Mutations in a nanobody designed against the mRNA interferase MqsR

The target is MqsR, an mRNA interferase from Oxalobacteraceae; the chain shown may represent a single domain.

Target sequence: MTNYITPTHDLAQMIALIKQDKYKTTKVAREGATQLGLTHDEMIAVVVDLPRVGKFYKTMESDNNPGHWMDVYHTQTQAGADVYLKLMIQNGVLIVSFKEL

Starting nanobody (VHH): QVQLVESGGGSVQAGGSLRLSCAASGNTSNIHDLGWFRQGPGKEREGVASIFWSTGNTYYTDSVKGRFTISQDNAKNTIYLQMNSLKPEDTAMYFCAGRTLKPGSNYNPTVKEYWGRGTQVTVSS

This is the structural model for those sequences.
Amino acid sequence: MTNYITPTHDLAQMIALIKQDKYKTTKVAREGATQLGLTHDEMIAVVVDLPRVGKFYKTMESDNNPGHWMDVYHTQTQAGADVYLKLMIQNGVLIVSFKEL
Amino acid sequence: QVQLVESGGGSVQAGGSLRLSCAASGNTSNIHDLGWFRQGPGKEREGVASIFWSTGNTYYTDSVKGRFTISQDNAKNTIYLQMNSLKPEDTAMYFCAGRTLKPGSNYNPTVKEYWGRGTQVTVSS
Repeated sequence: MTNYITPTHDLAQMIALIKQDKYKTTKVAREGATQLGLTHDEMIAVVVDLPRVGKFYKTMESDNNPGHWMDVYHTQTQAGADVYLKLMIQNGVLIVSFKEL
Repeated sequence: QVQLVESGGGSVQAGGSLRLSCAASGNTSNIHDLGWFRQGPGKEREGVASIFWSTGNTYYTDSVKGRFTISQDNAKNTIYLQMNSLKPEDTAMYFCAGRTLKPGSNYNPTVKEYWGRGTQVTVSS
């Protein structure tokens, strides 16, 4: 498995799609946000703030879907908790993981 | 298909500098990104520096920030890695690697990766 340090997806494009309500979340991501004490809107606010606060960590290829890659960012909640955030473009934005580091 | 050819490797004393080049040829019309990986003795291969082709945005692993600079020459489909303040731990085989975007996949991006054969960089103390 190859982990590139260049994102697969353009972050500005992903944020624009999210602001247009063109996104979905996985159950795992929603559960992770809940464990951090975040409402849905607070979770999305953390994601939208990636350009200011987030640090790109890696991009990773899906084992089950060759050629399809997911971008991982490290970022923080407003309260300062460190977050592992995985997302991709898949007909809008799919927020794949949202969890404390 | 795409071929990636590295050059510019060699031996240098610690504190010195080297400049690597990677030329892309073949079907290069949809380059998504190009960059550098390295693999030192007994270590796993790691990303070093990369350029996202459409924006020119650059990315670096933490251990090389401030010392290495990646740049692109779009007309030549070539990237460069300027390596300054070299340390013995930078000793590695350096590989050019890149990805192309499958045409028509913008809403569900699909990329294909290509790798060069590598160029050796040796930094002696």

The site combines the target's N-terminal loop, from T2 to H9, with G67, H68, W69 and the region around I89 and N91. All three nanobody CDRs and part of the framework face it. Numbering runs sequentially along each chain and follows no antibody scheme. All structures and changes in binding described here come from computation, not experiment. Every mutation is in the nanobody, and each mutant is built on and compared with the template, the best design up to that point.

(1) Assuming the binder acquires G98F, R99Y and P109L, all in CDR3, the complex is predicted to be far less stable. In the template, G98 grazes target Y4 and P109 rests against target H9 and I89. R99 lies against target Y4 and W69 and hydrogen-bonds to target T8 and the backbone of T6 and P7. The mutant cannot be placed reliably. Tyrosine is unlikely to reproduce arginine's bonding, but added bulk at the other positions may also matter.

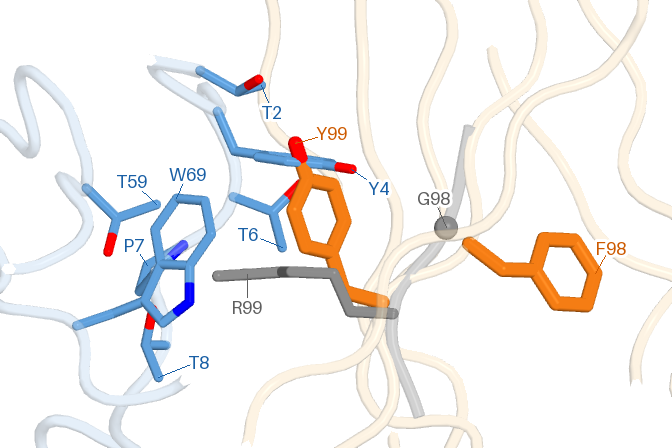
R99Y and G98F overlaid on the template pose near target Y4, T6, T8 and W69, with old side chains gray, new ones orange and target residues blue. The close-ups each come from a single predicted structure, whose polar contacts are dashed; the text goes by what most predictions agree on, which may be fewer bonds.

(2) Against the target, the R99V, P109N, V111Q mutant is predicted to perform far worse than the template. Besides replacing R99 and P109, it puts a polar side chain at V111, which touches target W69 and shares a main-chain hydrogen bond with target G67. No dependable binding mode emerges, and the individual effects cannot be separated.

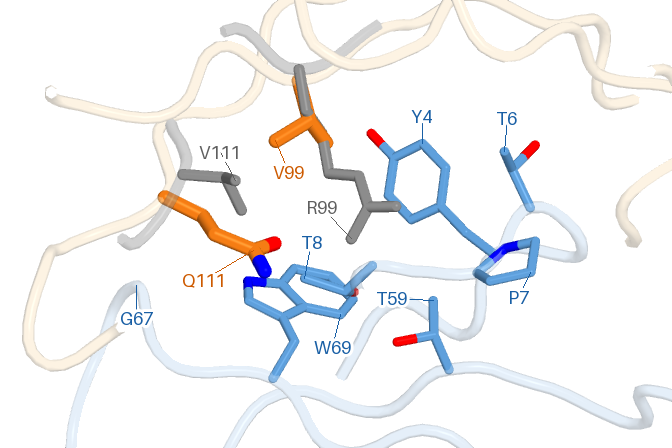
R99V and V111Q overlaid on the template pose near target T8, G67 and W69.

(3) N30S, in CDR1, appears strongly detrimental to predicted binding. Neither residue contacts the target consistently. Elsewhere, binder D33 loses its contact with target T6, while binder F52 gains one with target P7. These small changes do not explain so large a loss, although an effect on the shape of CDR1 is possible.

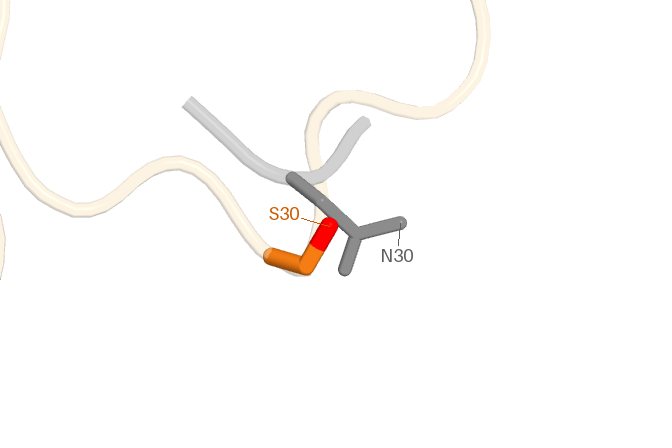
N30S, with no target residue near enough to be drawn.

(4) With R99W, Y107L and E113D, the complex is expected to be less stable. W99 and D113 no longer engage the target, whereas R99 and E113 both contacted target Y4. Y107's main-chain bond to target N91 gives way to one between L107 and target G67, with L107 also touching target T8. The nanobody shifts, gaining contacts from CDR2 to target P7, D10 and F56 but losing those of binder H32, D33 and F37. The new arrangement apparently does not compensate.

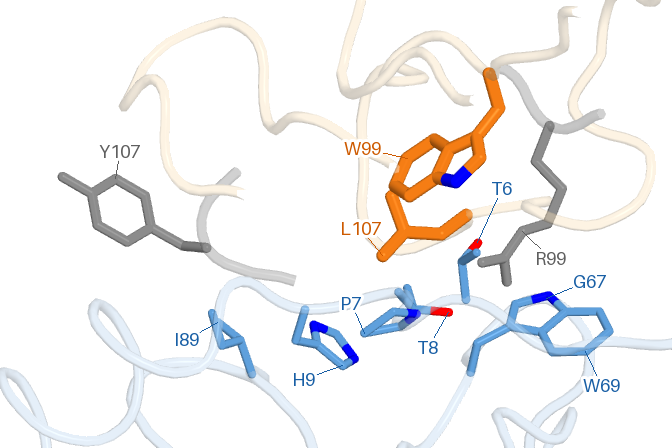
R99W and Y107L near target T6, T8, G67 and W69.

(5) The T28I, F52N, Y107G mutant is computed to outperform the template. Position 28, in CDR1, has no lasting target contact before or after. In CDR2, F52N gives up contact with target T6, and in CDR3, Y107G gives up the bond to target N91. Binder N108 leaves target H68 to lie against target Q90 and bond to the N91 backbone, while R99 loses its bond to target P7. Glycine may let CDR3 settle differently, but no mutation is isolated. All three are carried forward in the new template.

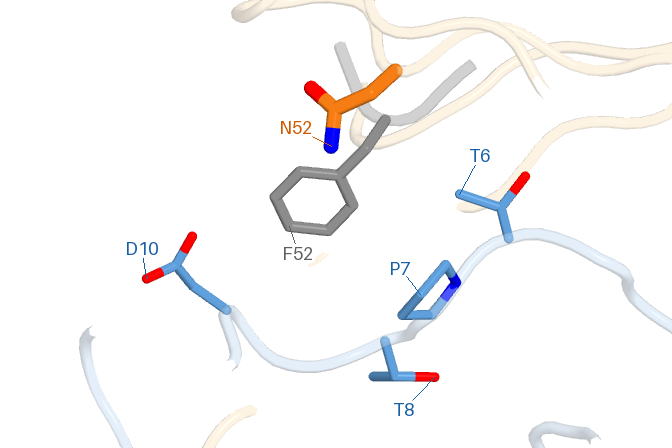
F52N near target T6, P7, T8 and D10.

(6) Together, D33K, N108S and T110S appear highly unfavorable for modelled binding. In the template, D33 of CDR1 touches target T6, N108 engages target Q90 and N91, and T110 touches target G67. The mutations reverse a charge and trim both CDR3 side chains, and the mutant's position on the target becomes uncertain. Any of them could contribute.

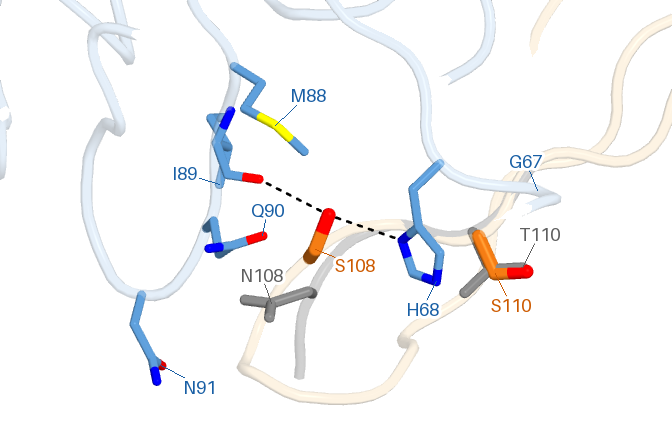
N108S and T110S near target G67, H68, Q90 and N91.

(7) If the binder takes on P109S, V111I and E113D, a less stable complex is predicted. P109 touches target I89 and bonds through its backbone to target H68, whereas S109 only brushes H68. I111 keeps valine's contacts and adds a backbone hydrogen bond to target W69. D113 retains target Y4 but no longer reaches W69. The lost nonpolar contacts may outweigh the added bond.

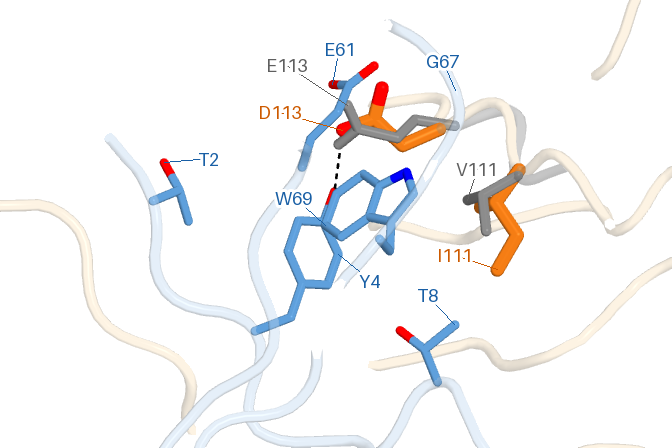
V111I and E113D near target Y4, E61, G67 and W69.

(8) The single mutant D33K is predicted to fare far worse than the template. Aspartate sits against target T6, and with lysine no reliable complex is obtained. The longer, positive side chain may crowd this spot or repel binder R99. This mutation alone could account for the outcome of mutant 6.

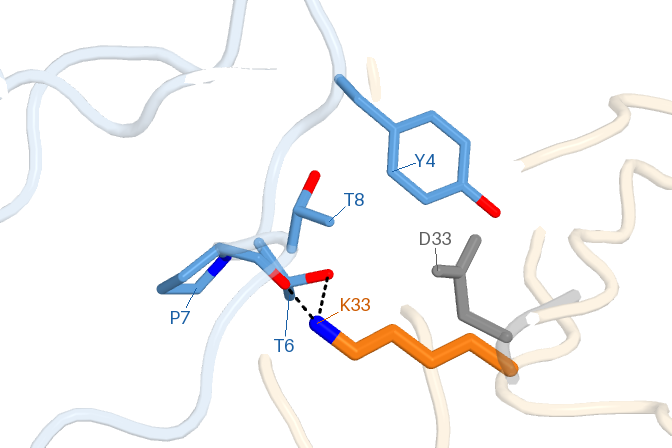
D33K near target Y4, T6, P7 and T8.

(9) Y59F, in CDR2, appears inconsequential for predicted binding. Phenylalanine covers target I5, T6 and P7 just as tyrosine does, suggesting that the ring supplies the contact and the hydroxyl is dispensable. The template keeps Y59.

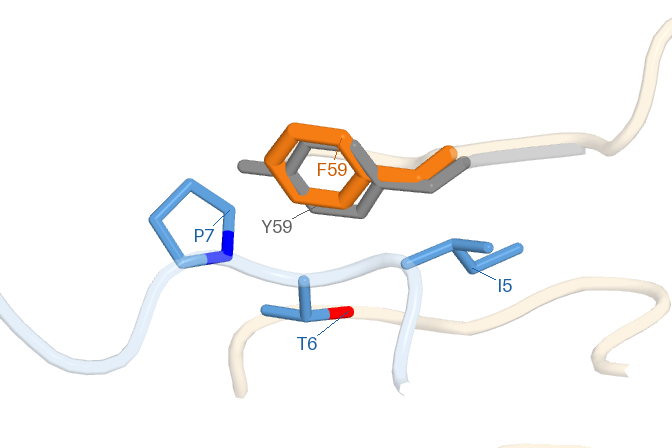
Y59F near target I5, T6 and P7.

(10) Given R99Q alone, the complex is expected to be far less stable. Arginine lies against target Y4 and W69 while bonding to target T8 and the T6 backbone; the glutamine mutant has no well-defined placement. Glutamine can also donate hydrogen bonds, so the position probably needs arginine's reach or its flat, charged guanidinium group, which suits aromatic neighbors.

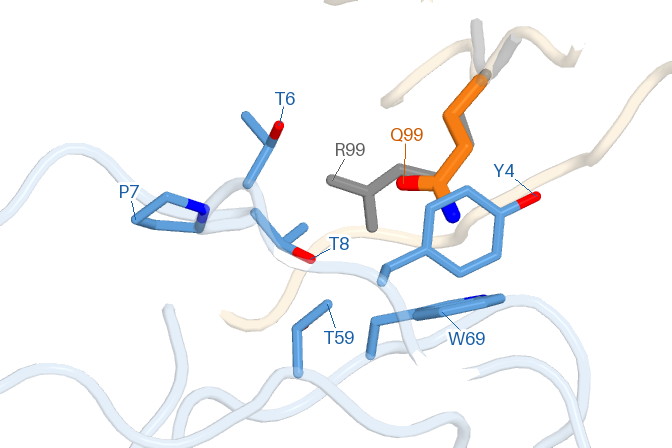
R99Q overlaid on the template pose near target Y4, T6, T8 and W69.

(11) The N108Y mutant performs worse than the template in the prediction. Tyrosine touches target H68 and Q90 and hydrogen-bonds to Q90, but asparagine's bond to the target N91 backbone disappears. Binder P109 also loses its bond to target H68, and T110 its contact with target G67. The ring seems to gain its own contacts at its neighbors' expense.

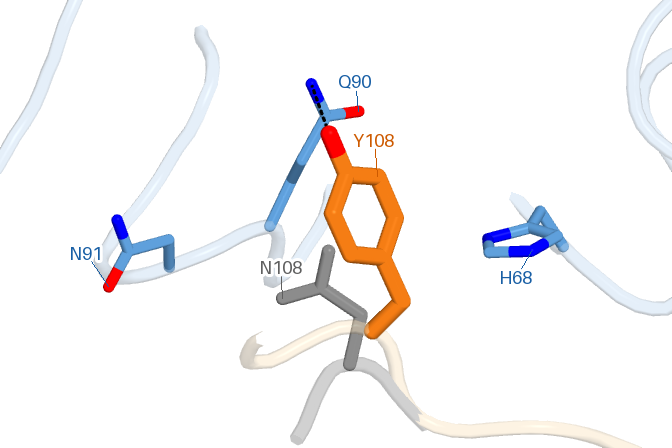
N108Y near target H68, Q90 and N91.

(12) The combination of D33H, S50F and R99K appears severely detrimental to computed binding. All three original residues meet target T6, with S50 of CDR2 hydrogen-bonding to it. The model finds no convincing arrangement for the mutant. Phenylalanine cannot replace the serine hydroxyl, and lysine keeps arginine's charge without its shape, but neither effect is tested alone.

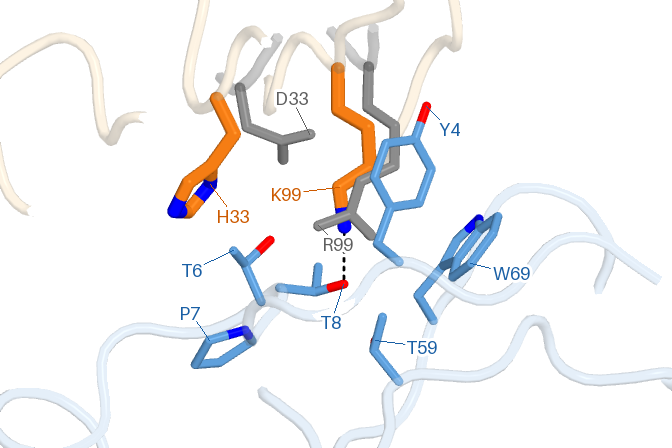
R99K and D33H near target Y4, T6, T8 and W69.

(13) Should the binder acquire D33F, the modelled complex becomes far less stable. Aspartate's contact with target T6 gives way to an unresolved binding mode. Since a neutral ring is as poorly tolerated as lysine, charge reversal cannot be the whole explanation. Small size, the carboxylate or both probably matter here.

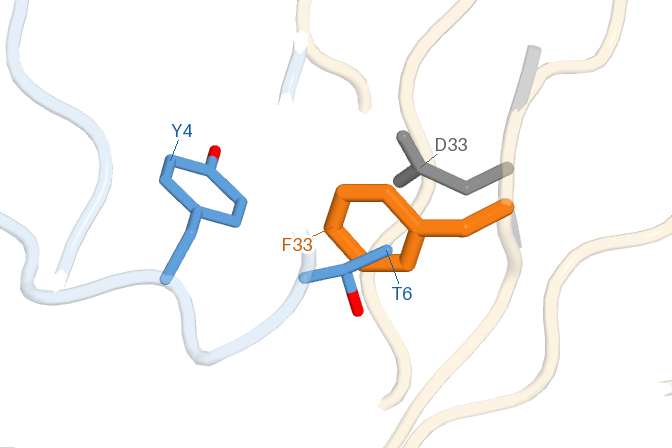
D33F near target Y4 and T6.

(14) On its own, E113D is predicted to perform worse than the template. Aspartate still touches and hydrogen-bonds to target Y4, and it avoids glutamate's close approach to the like-charged target E61, but it loses target W69. Binder N108 trades its bond to the target N91 backbone for one to H68, and T110 leaves target G67. Glutamate's extra length seems worth the possible repulsion.

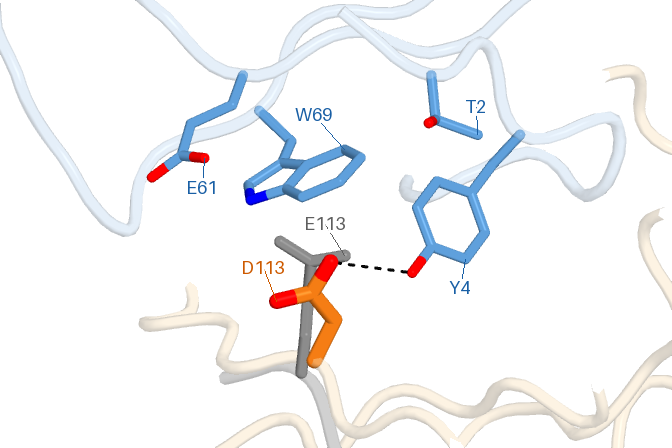
E113D near target Y4, E61 and W69.

(15) Y59G, R99S and L101F together appear very damaging to predicted binding. They remove the ring covering target I5, T6 and P7, shorten the central arginine, and enlarge a CDR3 residue that only skims target T8. No trustworthy pose results. Losing R99 may suffice, so little can be inferred about the other positions.

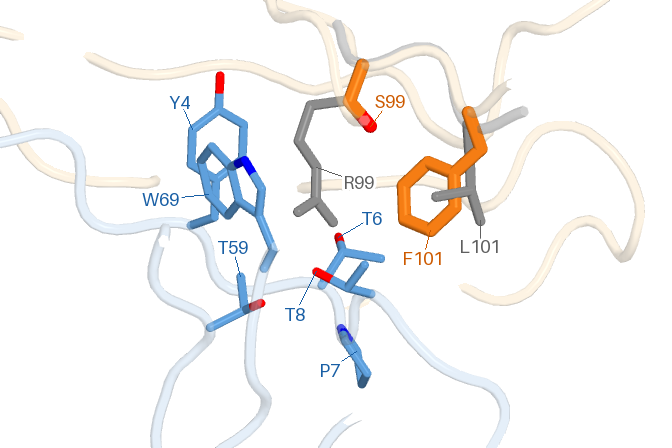
R99S and L101F overlaid on the template pose near target Y4, T6, T8 and W69.

(16) With N108Y, P109A and E113D, the complex is computed to be less stable. Y108 keeps target Q90 but lacks the bond to N91. A109 loses target H68 and I89 and merely grazes G67, while D113 again holds target Y4 without W69. N108Y and E113D are each unfavorable alone, so the cost of alanine remains unknown.

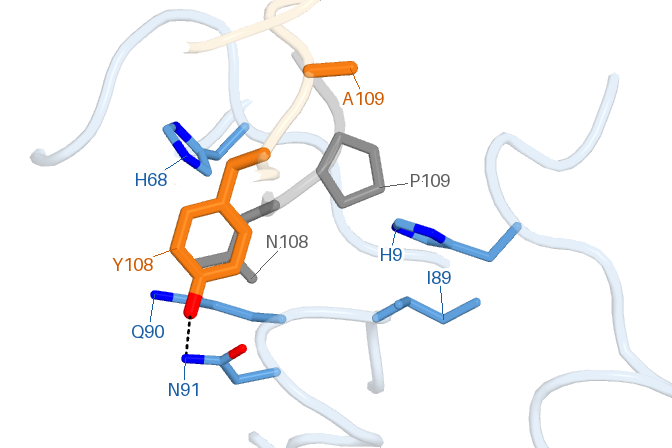
N108Y and P109A near target H68, I89, Q90 and N91.

(17) The R99M, N108Q, V111L mutant is expected to perform far worse than the template. Methionine is long but cannot make arginine's bonds to target T6 and T8. The other mutations enlarge residues facing target Q90 and W69. The mutant cannot be positioned with confidence, as with most replacements of R99, although the mutations' separate effects are unknown.

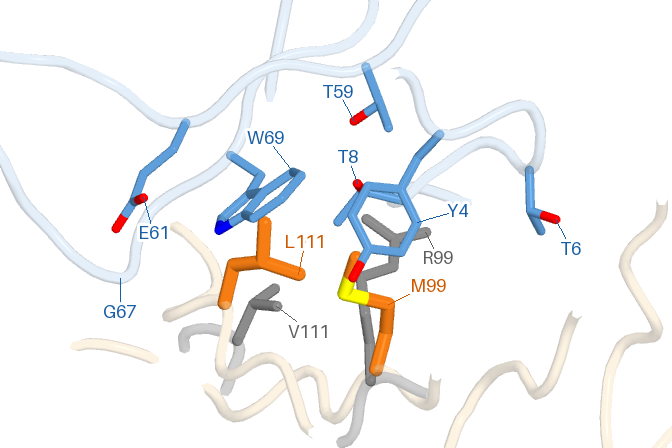
R99M and V111L overlaid on the template pose near target Y4, T8, G67 and W69.

(18) P103V, in CDR3, appears beneficial to predicted binding. Neither proline nor valine maintains a target contact, but binder N108 gains a further hydrogen bond to target N91. Releasing proline's backbone constraint may help the loop present N108, although this is an inference. The mutation is carried forward.

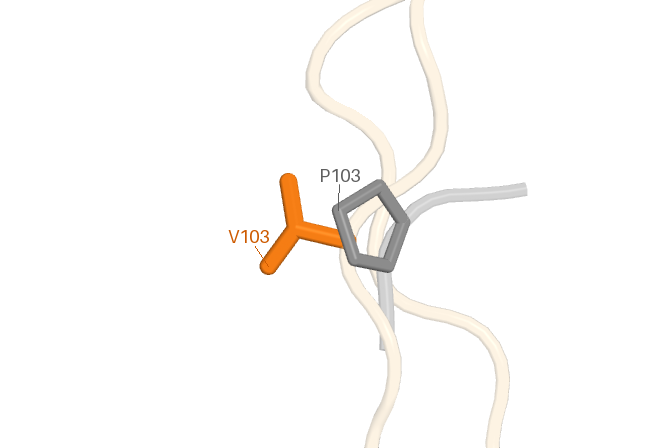
P103V, with no target residue near enough to be drawn.

The best design overall is mutant 18, which carries T28I, F52N, P103V and Y107G. It is predicted to bind far better than the starting nanobody, with a confidently modelled interface, although none of its new residues contacts the target consistently.

Final sequence: QVQLVESGGGSVQAGGSLRLSCAASGNISNIHDLGWFRQGPGKEREGVASINWSTGNTYYTDSVKGRFTISQDNAKNTIYLQMNSLKPEDTAMYFCAGRTLKVGSNGNPTVKEYWGRGTQVTVSS

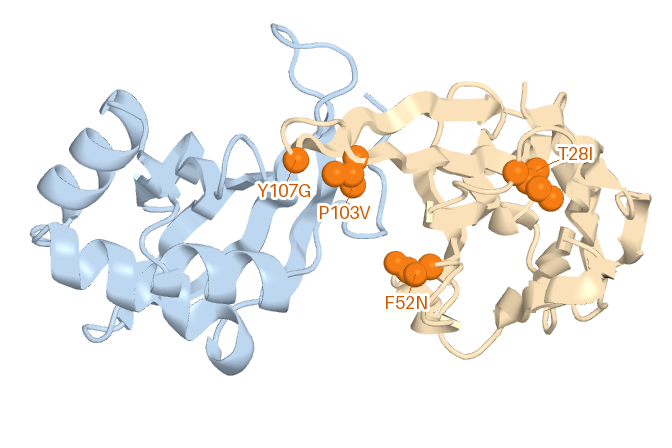
The final complex, with the target pale blue, the nanobody pale orange and side chains that differ from the start as orange spheres.

For this target, the predictions favor a binder that holds the N-terminal loop and W69 together. Arginine at binder position 99 is central, joining aromatic contacts at target Y4 and W69 to hydrogen bonds at T6 and T8. Target T6 is best met by the small, polar D33 and S50, with a tyrosine or phenylalanine ring at position 59. Binder H32 engages target T8, and framework F37 and W115 cover target T2 and Y4, though these three are not varied.

Along CDR3, the predictions favor asparagine at 108 for target Q90 and N91, and glutamate at 113 to reach both Y4 and W69. Between them, P109, T110 and V111 fit against target I89, H68, G67 and W69, but are changed only in combinations. They disfavor replacing R99, placing lysine or phenylalanine at 33, tyrosine at 108 or aspartate at 113. Positions without direct contacts also need care: N30S carries a large predicted cost, whereas P103V brings a predicted gain.